The target is the FAD assembly factor SdhE from Thiohalophilus.

Target sequence: MTMLTDSTPEQSRIYWQCRRGMLELDLMLQPFVENHFTRLTQQQRDALATLLTYPDQQLLDYLLGYGVPHDKDVADVAEQIRNAAGT

Starting nanobody, numbered sequentially along the chain: QVQLQESGGGSVQAGGSLTLSCAASGYTDNTKVMGWFRQAPGKENEGVAAIFTGDGGTTYADSVKGRFTISRDNAKDTVYLRMNSLKPEDTAIYYCASISYDPRRKQYYDYWGQGTQVTVSS

The two are predicted to dock like this:
Amino acid sequence: MTMLTDSTPEQSRIYWQCRRGMLELDLMLQPFVENHFTRLTQQQRDALATLLTYPDQQLLDYLLGYGVPHDKDVADVAEQIRNAAGT
Amino acid sequence: QVQLQESGGGSVQAGGSLTLSCAASGYTDNTKVMGWFRQAPGKENEGVAAIFTGDGGTTYADSVKGRFTISRDNAKDTVYLRMNSLKPEDTAIYYCASISYDPRRKQYYDYWGQGTQVTVSS
Repeated sequence: MTMLTDSTPEQSRIYWQCRRGMLELDLMLQPFVENHFTRLTQQQRDALATLLTYPDQQLLDYLLGYGVPHDKDVADVAEQIRNAAGT
Repeated sequence: QVQLQESGGGSVQAGGSLTLSCAASGYTDNTKVMGWFRQAPGKENEGVAAIFTGDGGTTYADSVKGRFTISRDNAKDTVYLRMNSLKPEDTAIYYCASISYDPRRKQYYDYWGQGTQVTVSS
């Protein structure tokens, strides 16, 4: 089979938002989008997009578990990212 | 691999305009996003604007919406950032960035220009 699945425009938009320039964030976010994005539901993808609107330090705190986002769907995605980075 | 060359930086008074250019060369067929980041002294890197090759969509940081416009000339693999109504807080080094996707590795690859200085005096 010579054809491979290319990234979607949605995945590329999310990846652009994952490029933060802070090493800790980049090492958690970029692999998550590369390895897990295609298996997320649309609800989870929307929550991920929301999570990525947070400032870098707040985002890092959520990804490390030092706080919990108010929105349950956003909190669940933050936990998924943390768990993927731990494995 | 992709090489990026920025141009068009310089000094301008507040309220003025500048247009930055970024020419991409090399293996550009897999490019998914081209865009601009900026970094002011002592501050974190900030995404400014991006254009997506798949559908031509654009995004902007809230701080530049309505003042900056990103566009692309596909024939030249060149991206432009037209900056109007410039403010002293727009002073920064502006970096062109290009993001490609490799479906075999399922990975994105980032490429960066050398940066071009924009200085906005009051």

All structures and effects described here come from computational prediction and may not reflect real binding.

The first variant changes the binder's glycine 35 to lysine in CDR1 and glycine 57 to histidine in CDR2. These glycines lie at the edges of the target's Trp16 and Arg13, respectively. Of the two designs, the baseline, here the starting nanobody, is predicted to be by far the better binder. The variant has no reliable pose, perhaps because a long, charged side chain finds little room beside Trp16.

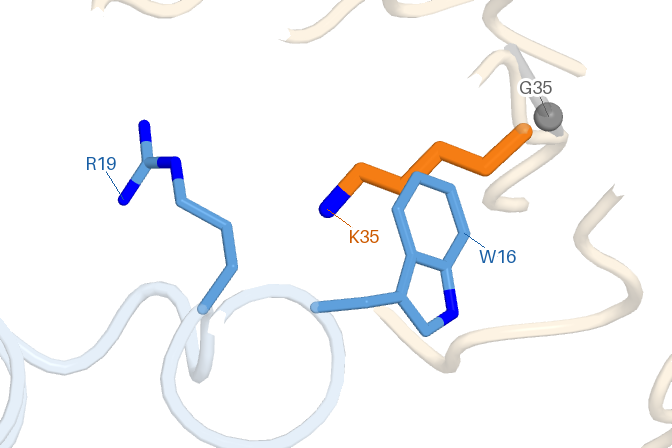
Glycine 35 to lysine is laid onto the baseline pose near Trp16 and Arg19, with the old side chain gray, the new one orange and target residues blue. Throughout, dashed lines are the polar contacts of just the one model drawn; the discussion ignores those that don't recur across predictions.

The next variant changes lysine 32 to threonine, proline 103 to methionine and tyrosine 108 to histidine. Lys32, in CDR1, forms a salt bridge with the target's Asp6. In CDR3, Pro103 skims target residues Leu4 to Asp6, while Tyr108 lies against Ser7, Gln11, Ser12 and Tyr15, hydrogen bonding to Ser12 and, through its backbone, to Glu34. These substitutions yield a much looser predicted binder. Met103 reaches Thr5 and His108 adds a hydrogen bond to Glu34, but these gains apparently cannot repay the loss of the salt bridge, the Ser12 bonds and the contact of binder Arg104 with Leu4.

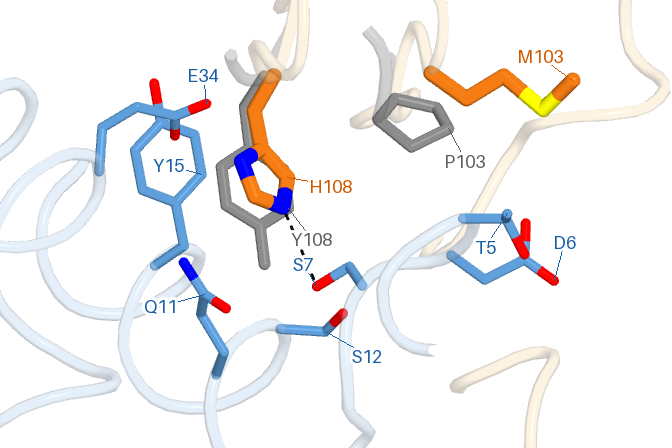
Tyrosine 108 to histidine and proline 103 to methionine are shown with target residues including Thr5, Ser12, Tyr15 and Glu34.

Another variant combines phenylalanine 52 to leucine, glycine 57 to arginine and tyrosine 108 to phenylalanine. Phe52, in CDR2, rests against the target's Arg13 and Trp16, Gly57 borders Arg13, and Tyr108 bonds to Ser12. The combination is a severe setback for predicted binding, and the complex cannot be placed with confidence. Possible causes include a new positive charge beside Arg13 and the missing tyrosine hydroxyl.

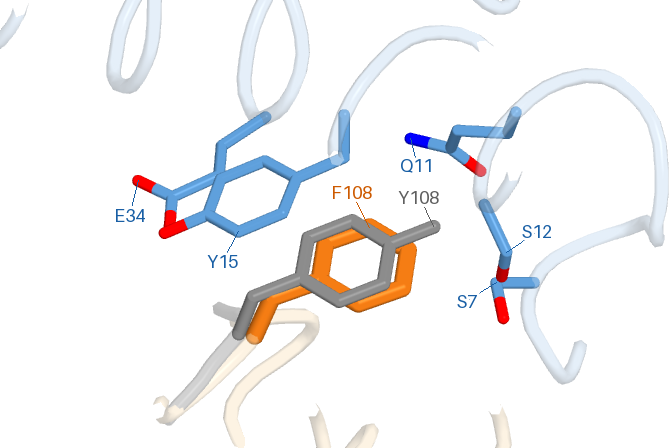
Tyrosine 108 to phenylalanine is overlaid on the baseline pose beside target Ser7, Gln11, Ser12, Tyr15 and Glu34.

Next come valine 33 to alanine in CDR1 and lysine 106 to tyrosine in CDR3. Val33 contacts the target's Trp16, and Lys106 only grazes Glu34. Predicted affinity after these substitutions stands above that of the baseline, and both are carried forward. Ala33 still meets Trp16, Tyr106 remains marginal, and the backbones of binder Ser98 and Tyr111 gain hydrogen bonds to the target's Arg19. The smaller alanine may let the surfaces settle closer, although neither substitution is tested alone.

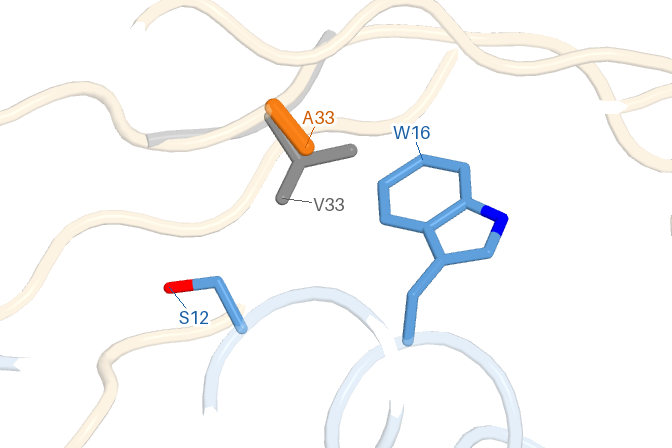
Valine 33 to alanine is shown with target Ser12 and Trp16.

On this new baseline, a variant changes aspartate 55 to tyrosine, alanine 97 to asparagine and aspartate 110 to arginine. Asp55, in CDR2, pairs with the target's Arg13. In CDR3, Ala97 lightly touches Trp16 and Arg19, while Asp110 pairs with Arg19 and hydrogen bonds to Tyr15. The baseline is expected to be much the better binder of the two, and the variant's placement is uncertain. Removing the acidic partners of both arginines, and facing Arg19 with a like charge, plausibly explains this.

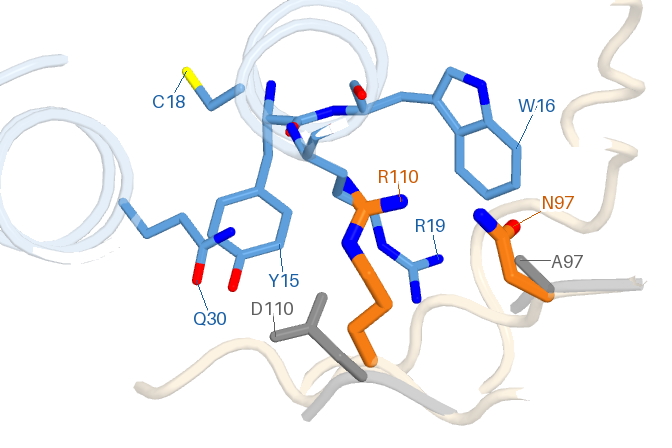
Aspartate 110 to arginine and alanine 97 to asparagine are overlaid on the baseline pose near target Tyr15, Trp16 and Arg19.

Within CDR3, the following variant changes serine 98 to arginine, isoleucine 99 to lysine and tyrosine 108 to asparagine. The Ser98 backbone bonds to the target's Arg19, Ile99 nestles against Tyr15, Trp16 and Arg19, and Tyr108 now bonds to Ser7 as well as Ser12. The result is a far looser predicted binder with no dependable pose. Lysine probably suits the largely aromatic surroundings of Ile99 poorly, and asparagine cannot cover the surface that tyrosine does.

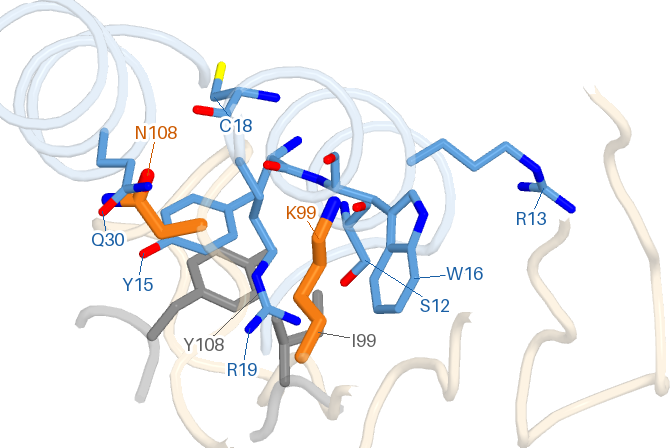
Tyrosine 108 to asparagine and isoleucine 99 to lysine are overlaid on the baseline pose near target Ser12, Tyr15, Trp16 and Arg19.

Lysine 32 to glycine, proline 103 to tyrosine and tyrosine 108 to threonine are then introduced together. Lys32 pairs with the target's Asp6, Pro103 rests on Leu4, and Tyr108 spans Ser7 to Tyr15. This is a major setback for modelled binding, and no convincing complex emerges. All three positions face the target's N-terminal region, so its support may be weakened at several points at once.

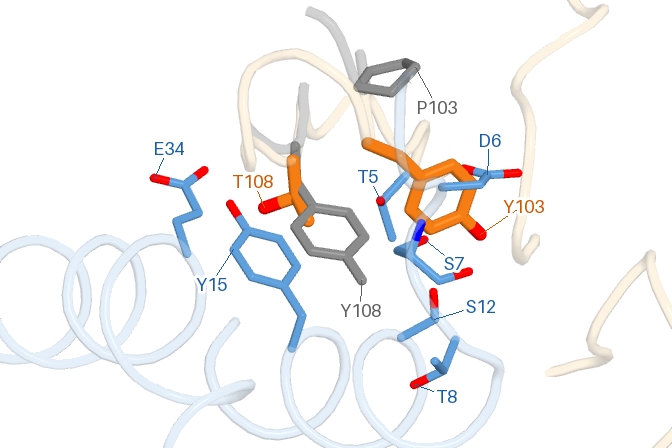
Tyrosine 108 to threonine and proline 103 to tyrosine are overlaid on the baseline pose near target Thr5, Asp6, Ser12 and Tyr15.

Another variant pairs lysine 32 to alanine with glutamine 107 to serine. Lys32 supplies the salt bridge to the target's Asp6, and Gln107, in CDR3, leans on Glu34. Predicted affinity stands below that of the baseline. Ala32 merely brushes Ser12, and Ser107 scarcely reaches Glu34. Binder Asp55 gains contact with Pro9, but Pro103 and Arg104 both lose Leu4, suggesting that the shorter side chains leave the target's N-terminal loop less securely held.

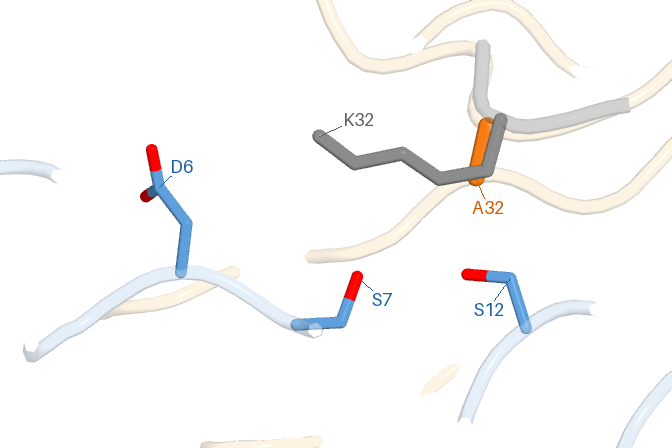
Lysine 32 to alanine is shown with target Asp6, Ser7 and Ser12.

The next substitutions are phenylalanine 52 to tryptophan, arginine 104 to lysine and tyrosine 108 to threonine. Phe52 lies against the target's Ser12, Arg13 and Trp16, Arg104 against Leu4, and Tyr108 against Gln11, Ser12 and Tyr15. Between variant and baseline, the prediction strongly favors the baseline. The variant lacks a trustworthy pose, possibly because tryptophan crowds the target helix while threonine leaves a gap along it.

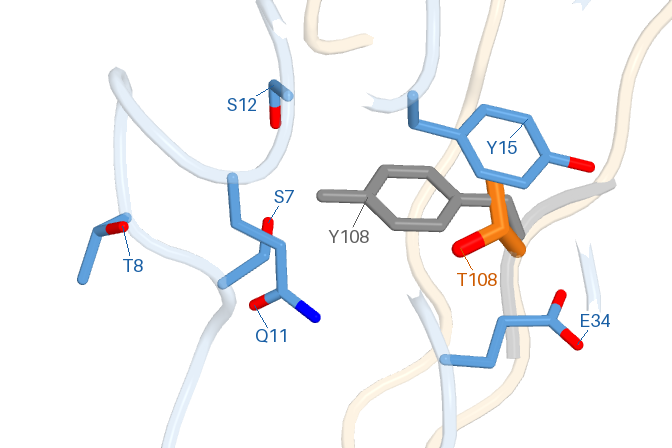
Tyrosine 108 to threonine is overlaid on the baseline pose beside target Ser7, Gln11, Ser12, Tyr15 and Glu34.

A further variant changes phenylalanine 52 to tyrosine, serine 98 to proline and aspartate 110 to tryptophan. Phe52 adjoins the target's Trp16, while Ser98 and Asp110 both engage Arg19. These changes yield a much weaker predicted binder whose position is unresolved. Proline restricts the backbone and lacks an amide hydrogen, and tryptophan cannot form a salt bridge, so the polar network around Arg19 may be disrupted.

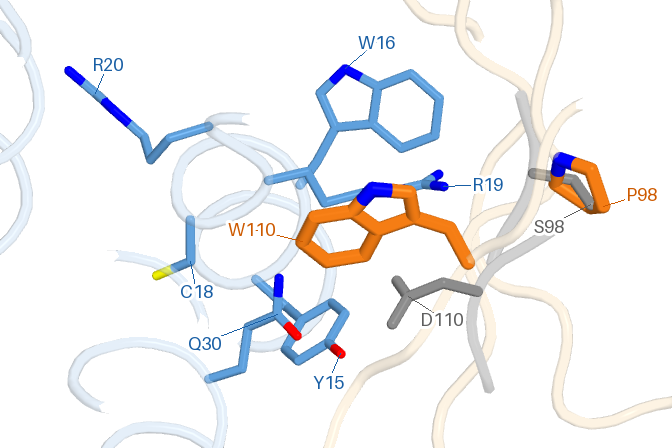
Aspartate 110 to tryptophan and serine 98 to proline are overlaid on the baseline pose near target Tyr15, Trp16 and Arg19.

Glycine 35 to leucine is next combined with aspartate 55 to tyrosine. Gly35 sits at the fringe of the target's Trp16, and Asp55 pairs with Arg13. The pair is a large setback for expected binding, leaving no well-defined pose. As with lysine earlier, added bulk at position 35 may obstruct Trp16, though the lost salt bridge could equally be responsible.

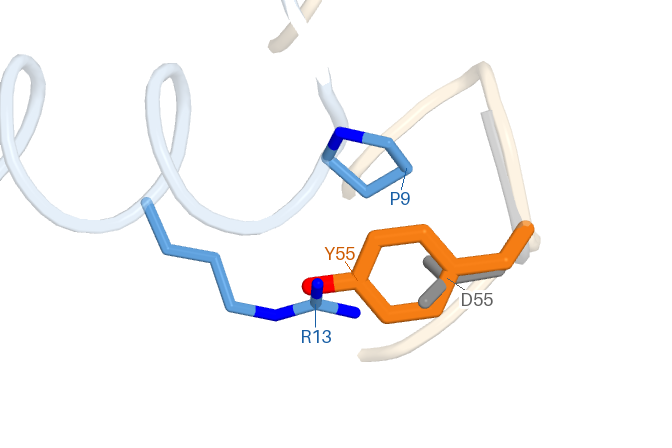
Aspartate 55 to tyrosine is overlaid on the baseline pose beside target Pro9 and Arg13.

The following variant changes phenylalanine 52 to isoleucine, alanine 97 to arginine and tyrosine 106 to tryptophan. Phe52 contacts the target's Ser12, Arg13 and Trp16, Ala97 only just reaches Trp16 and Arg19, and Tyr106 grazes Glu34. Predicted affinity stands above that of the baseline, and all three substitutions are carried forward. Arg97 lies along Trp16 and Arg19 and hydrogen bonds to the Trp16 backbone. Ile52 meets Pro9 and Arg13, binder Asp55 also gains Pro9, and Trp106 stays peripheral.

Some contacts disappear: binder Ser98 and Ile99 release Arg19, and Glu44 no longer presses against the target's Asp56. Arginine's long chain and hydrogen-bonding tip may more than compensate, but its contribution cannot be separated from those of the other substitutions.

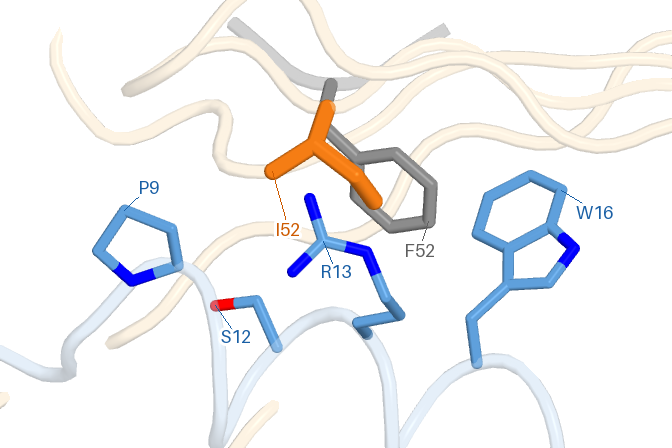
Phenylalanine 52 to isoleucine is shown with target Pro9, Ser12, Arg13 and Trp16.

From this baseline, a variant changes glycine 54 to histidine, tyrosine 101 to glycine and tyrosine 108 to lysine. Gly54, in CDR2, skirts the target's Pro9, Tyr101, in CDR3, covers Asp6 and Ser7, and Tyr108 bonds to Ser7 and Ser12. Of the two designs, the baseline is the far better predicted binder. The variant finds no clear placement, probably because removing both rings strips away much of the surface holding the target's N-terminal region.

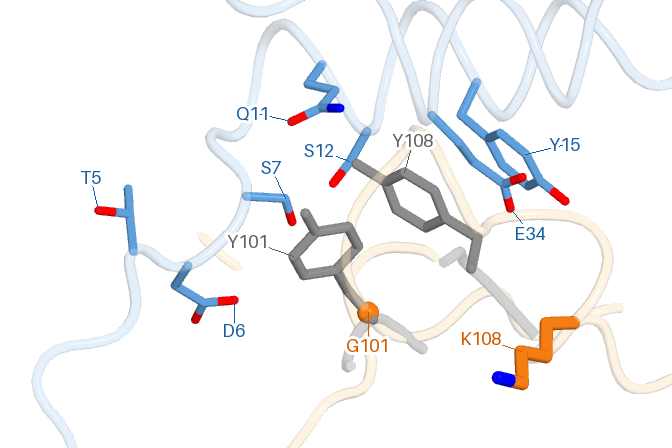
Tyrosine 108 to lysine and tyrosine 101 to glycine are overlaid on the baseline pose near target Asp6, Ser7, Ser12 and Tyr15.

Isoleucine 52 to arginine is then paired with arginine 97 to lysine. Ile52 touches the target's Pro9 and Arg13, and Arg97 touches Trp16 and Arg19. The pair yields a much looser modelled binder, with no credible pose. Arg52 may repel Arg13, while lysine keeps the charge at position 97 but lacks arginine's flat, hydrogen-bonding guanidinium group.

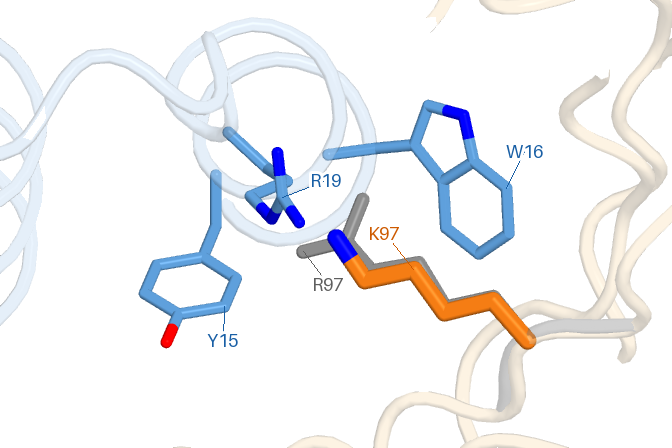
Arginine 97 to lysine is overlaid on the baseline pose beside target Tyr15, Trp16 and Arg19.

Another variant combines lysine 32 to alanine with tyrosine 108 to phenylalanine. Lys32 pairs with the target's Asp6, and Tyr108 both covers the helix and bonds to Ser7 and Ser12. The combination is a setback for predicted binding. Phe108 preserves the ring contacts and the backbone bond to Glu34, and binder Ile52 gains Ser12, but the serine hydrogen bonds and the salt bridge vanish. These polar links therefore seem to add something that packing alone does not.

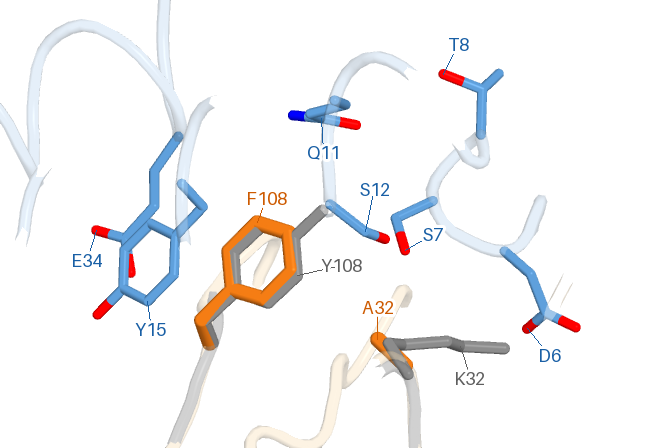
Tyrosine 108 to phenylalanine and lysine 32 to alanine are shown with target residues including Asp6, Ser7, Ser12 and Tyr15.

Next are arginine 97 to alanine, proline 103 to arginine and tyrosine 108 to isoleucine. Arg97 bonds to the target's Trp16 backbone, Pro103 contacts Leu4, and Tyr108 lies along Ser12 and Tyr15. Expected affinity stands far below that of the baseline, and the binding geometry is undetermined. Earlier baselines accommodate Ala97, so the loss of the tyrosine ring or of the loop-stiffening proline is the likelier cause.

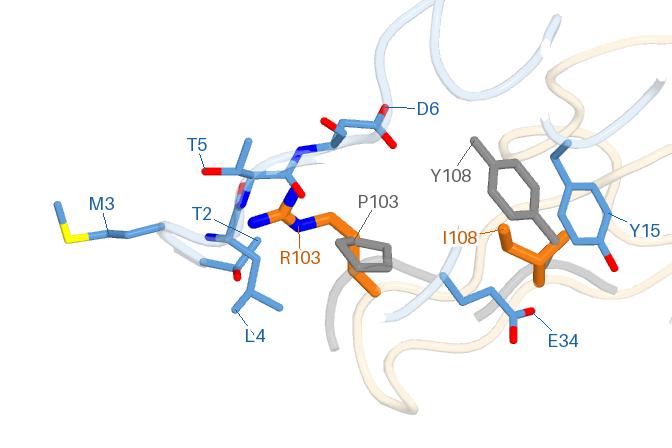
Tyrosine 108 to isoleucine and proline 103 to arginine are overlaid on the baseline pose near target Leu4, Asp6, Tyr15 and Glu34.

A further variant changes aspartate 55 to leucine, arginine 97 to threonine and arginine 104 to alanine. Asp55 meets the target's Pro9 and Arg13, Arg97 meets Trp16 and Arg19, and Arg104 meets Leu4. The baseline is predicted to be the better binder by a wide margin, and the variant cannot be reliably positioned. Losing a salt bridge while shortening both arginines probably removes too much of the interface.

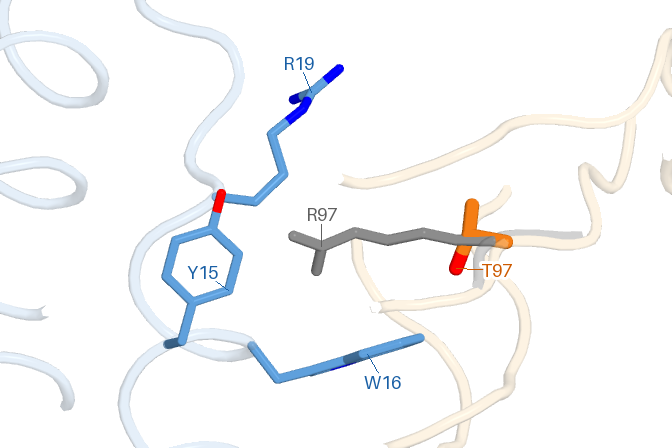
Arginine 97 to threonine is overlaid on the baseline pose beside target Tyr15, Trp16 and Arg19.

The best design overall carries valine 33 to alanine, phenylalanine 52 to isoleucine, alanine 97 to arginine and lysine 106 to tryptophan. Its interface is modelled with confidence, and it is predicted to bind far better than the starting nanobody.

Final sequence: QVQLQESGGGSVQAGGSLTLSCAASGYTDNTKAMGWFRQAPGKENEGVAAIITGDGGTTYADSVKGRFTISRDNAKDTVYLRMNSLKPEDTAIYYCRSISYDPRRWQYYDYWGQGTQVTVSS

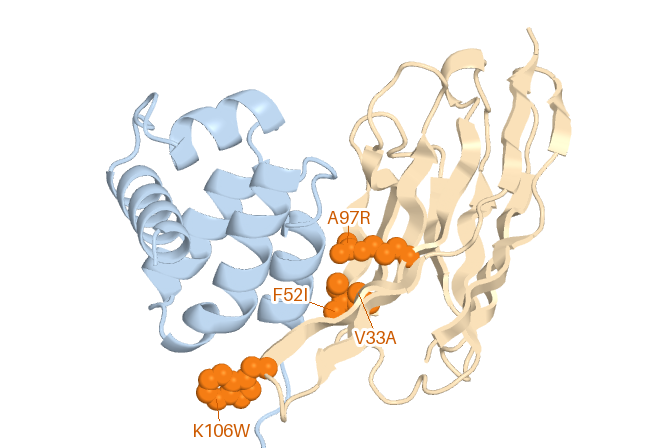
The final complex shows the target in pale blue and the binder in pale orange, with side chains that differ from the start as orange spheres.

For this target, the predictions favor a binder that surrounds Trp16 and Arg19 with mostly nonpolar surface, supplied here by Ala33, Phe37, Ala50, Ile99 and Trp112. The best design adds arginine at 97 to reach the Trp16 backbone and isoleucine at 52 against Pro9 and Arg13. Complementary charges are favored alongside, with binder Lys32 facing Asp6 and Asp55 facing Arg13. Position 108 appears to need tyrosine, whose ring covers the helix while its hydroxyl offers hydrogen bonds to the nearby serines. Binder Tyr101, Pro103 and Arg104 hold the target's N-terminal loop, and Gln107 meets Glu34.

The predictions disfavor bulk at binder positions 35 and 57, positive charge at 52 or 57 beside Arg13, replacement of Asp110 near Arg19, and any tested replacement of Lys32, Asp55 or Tyr108. Because every variant carries several substitutions, these preferences are inferred from combinations and remain uncertain for any single position.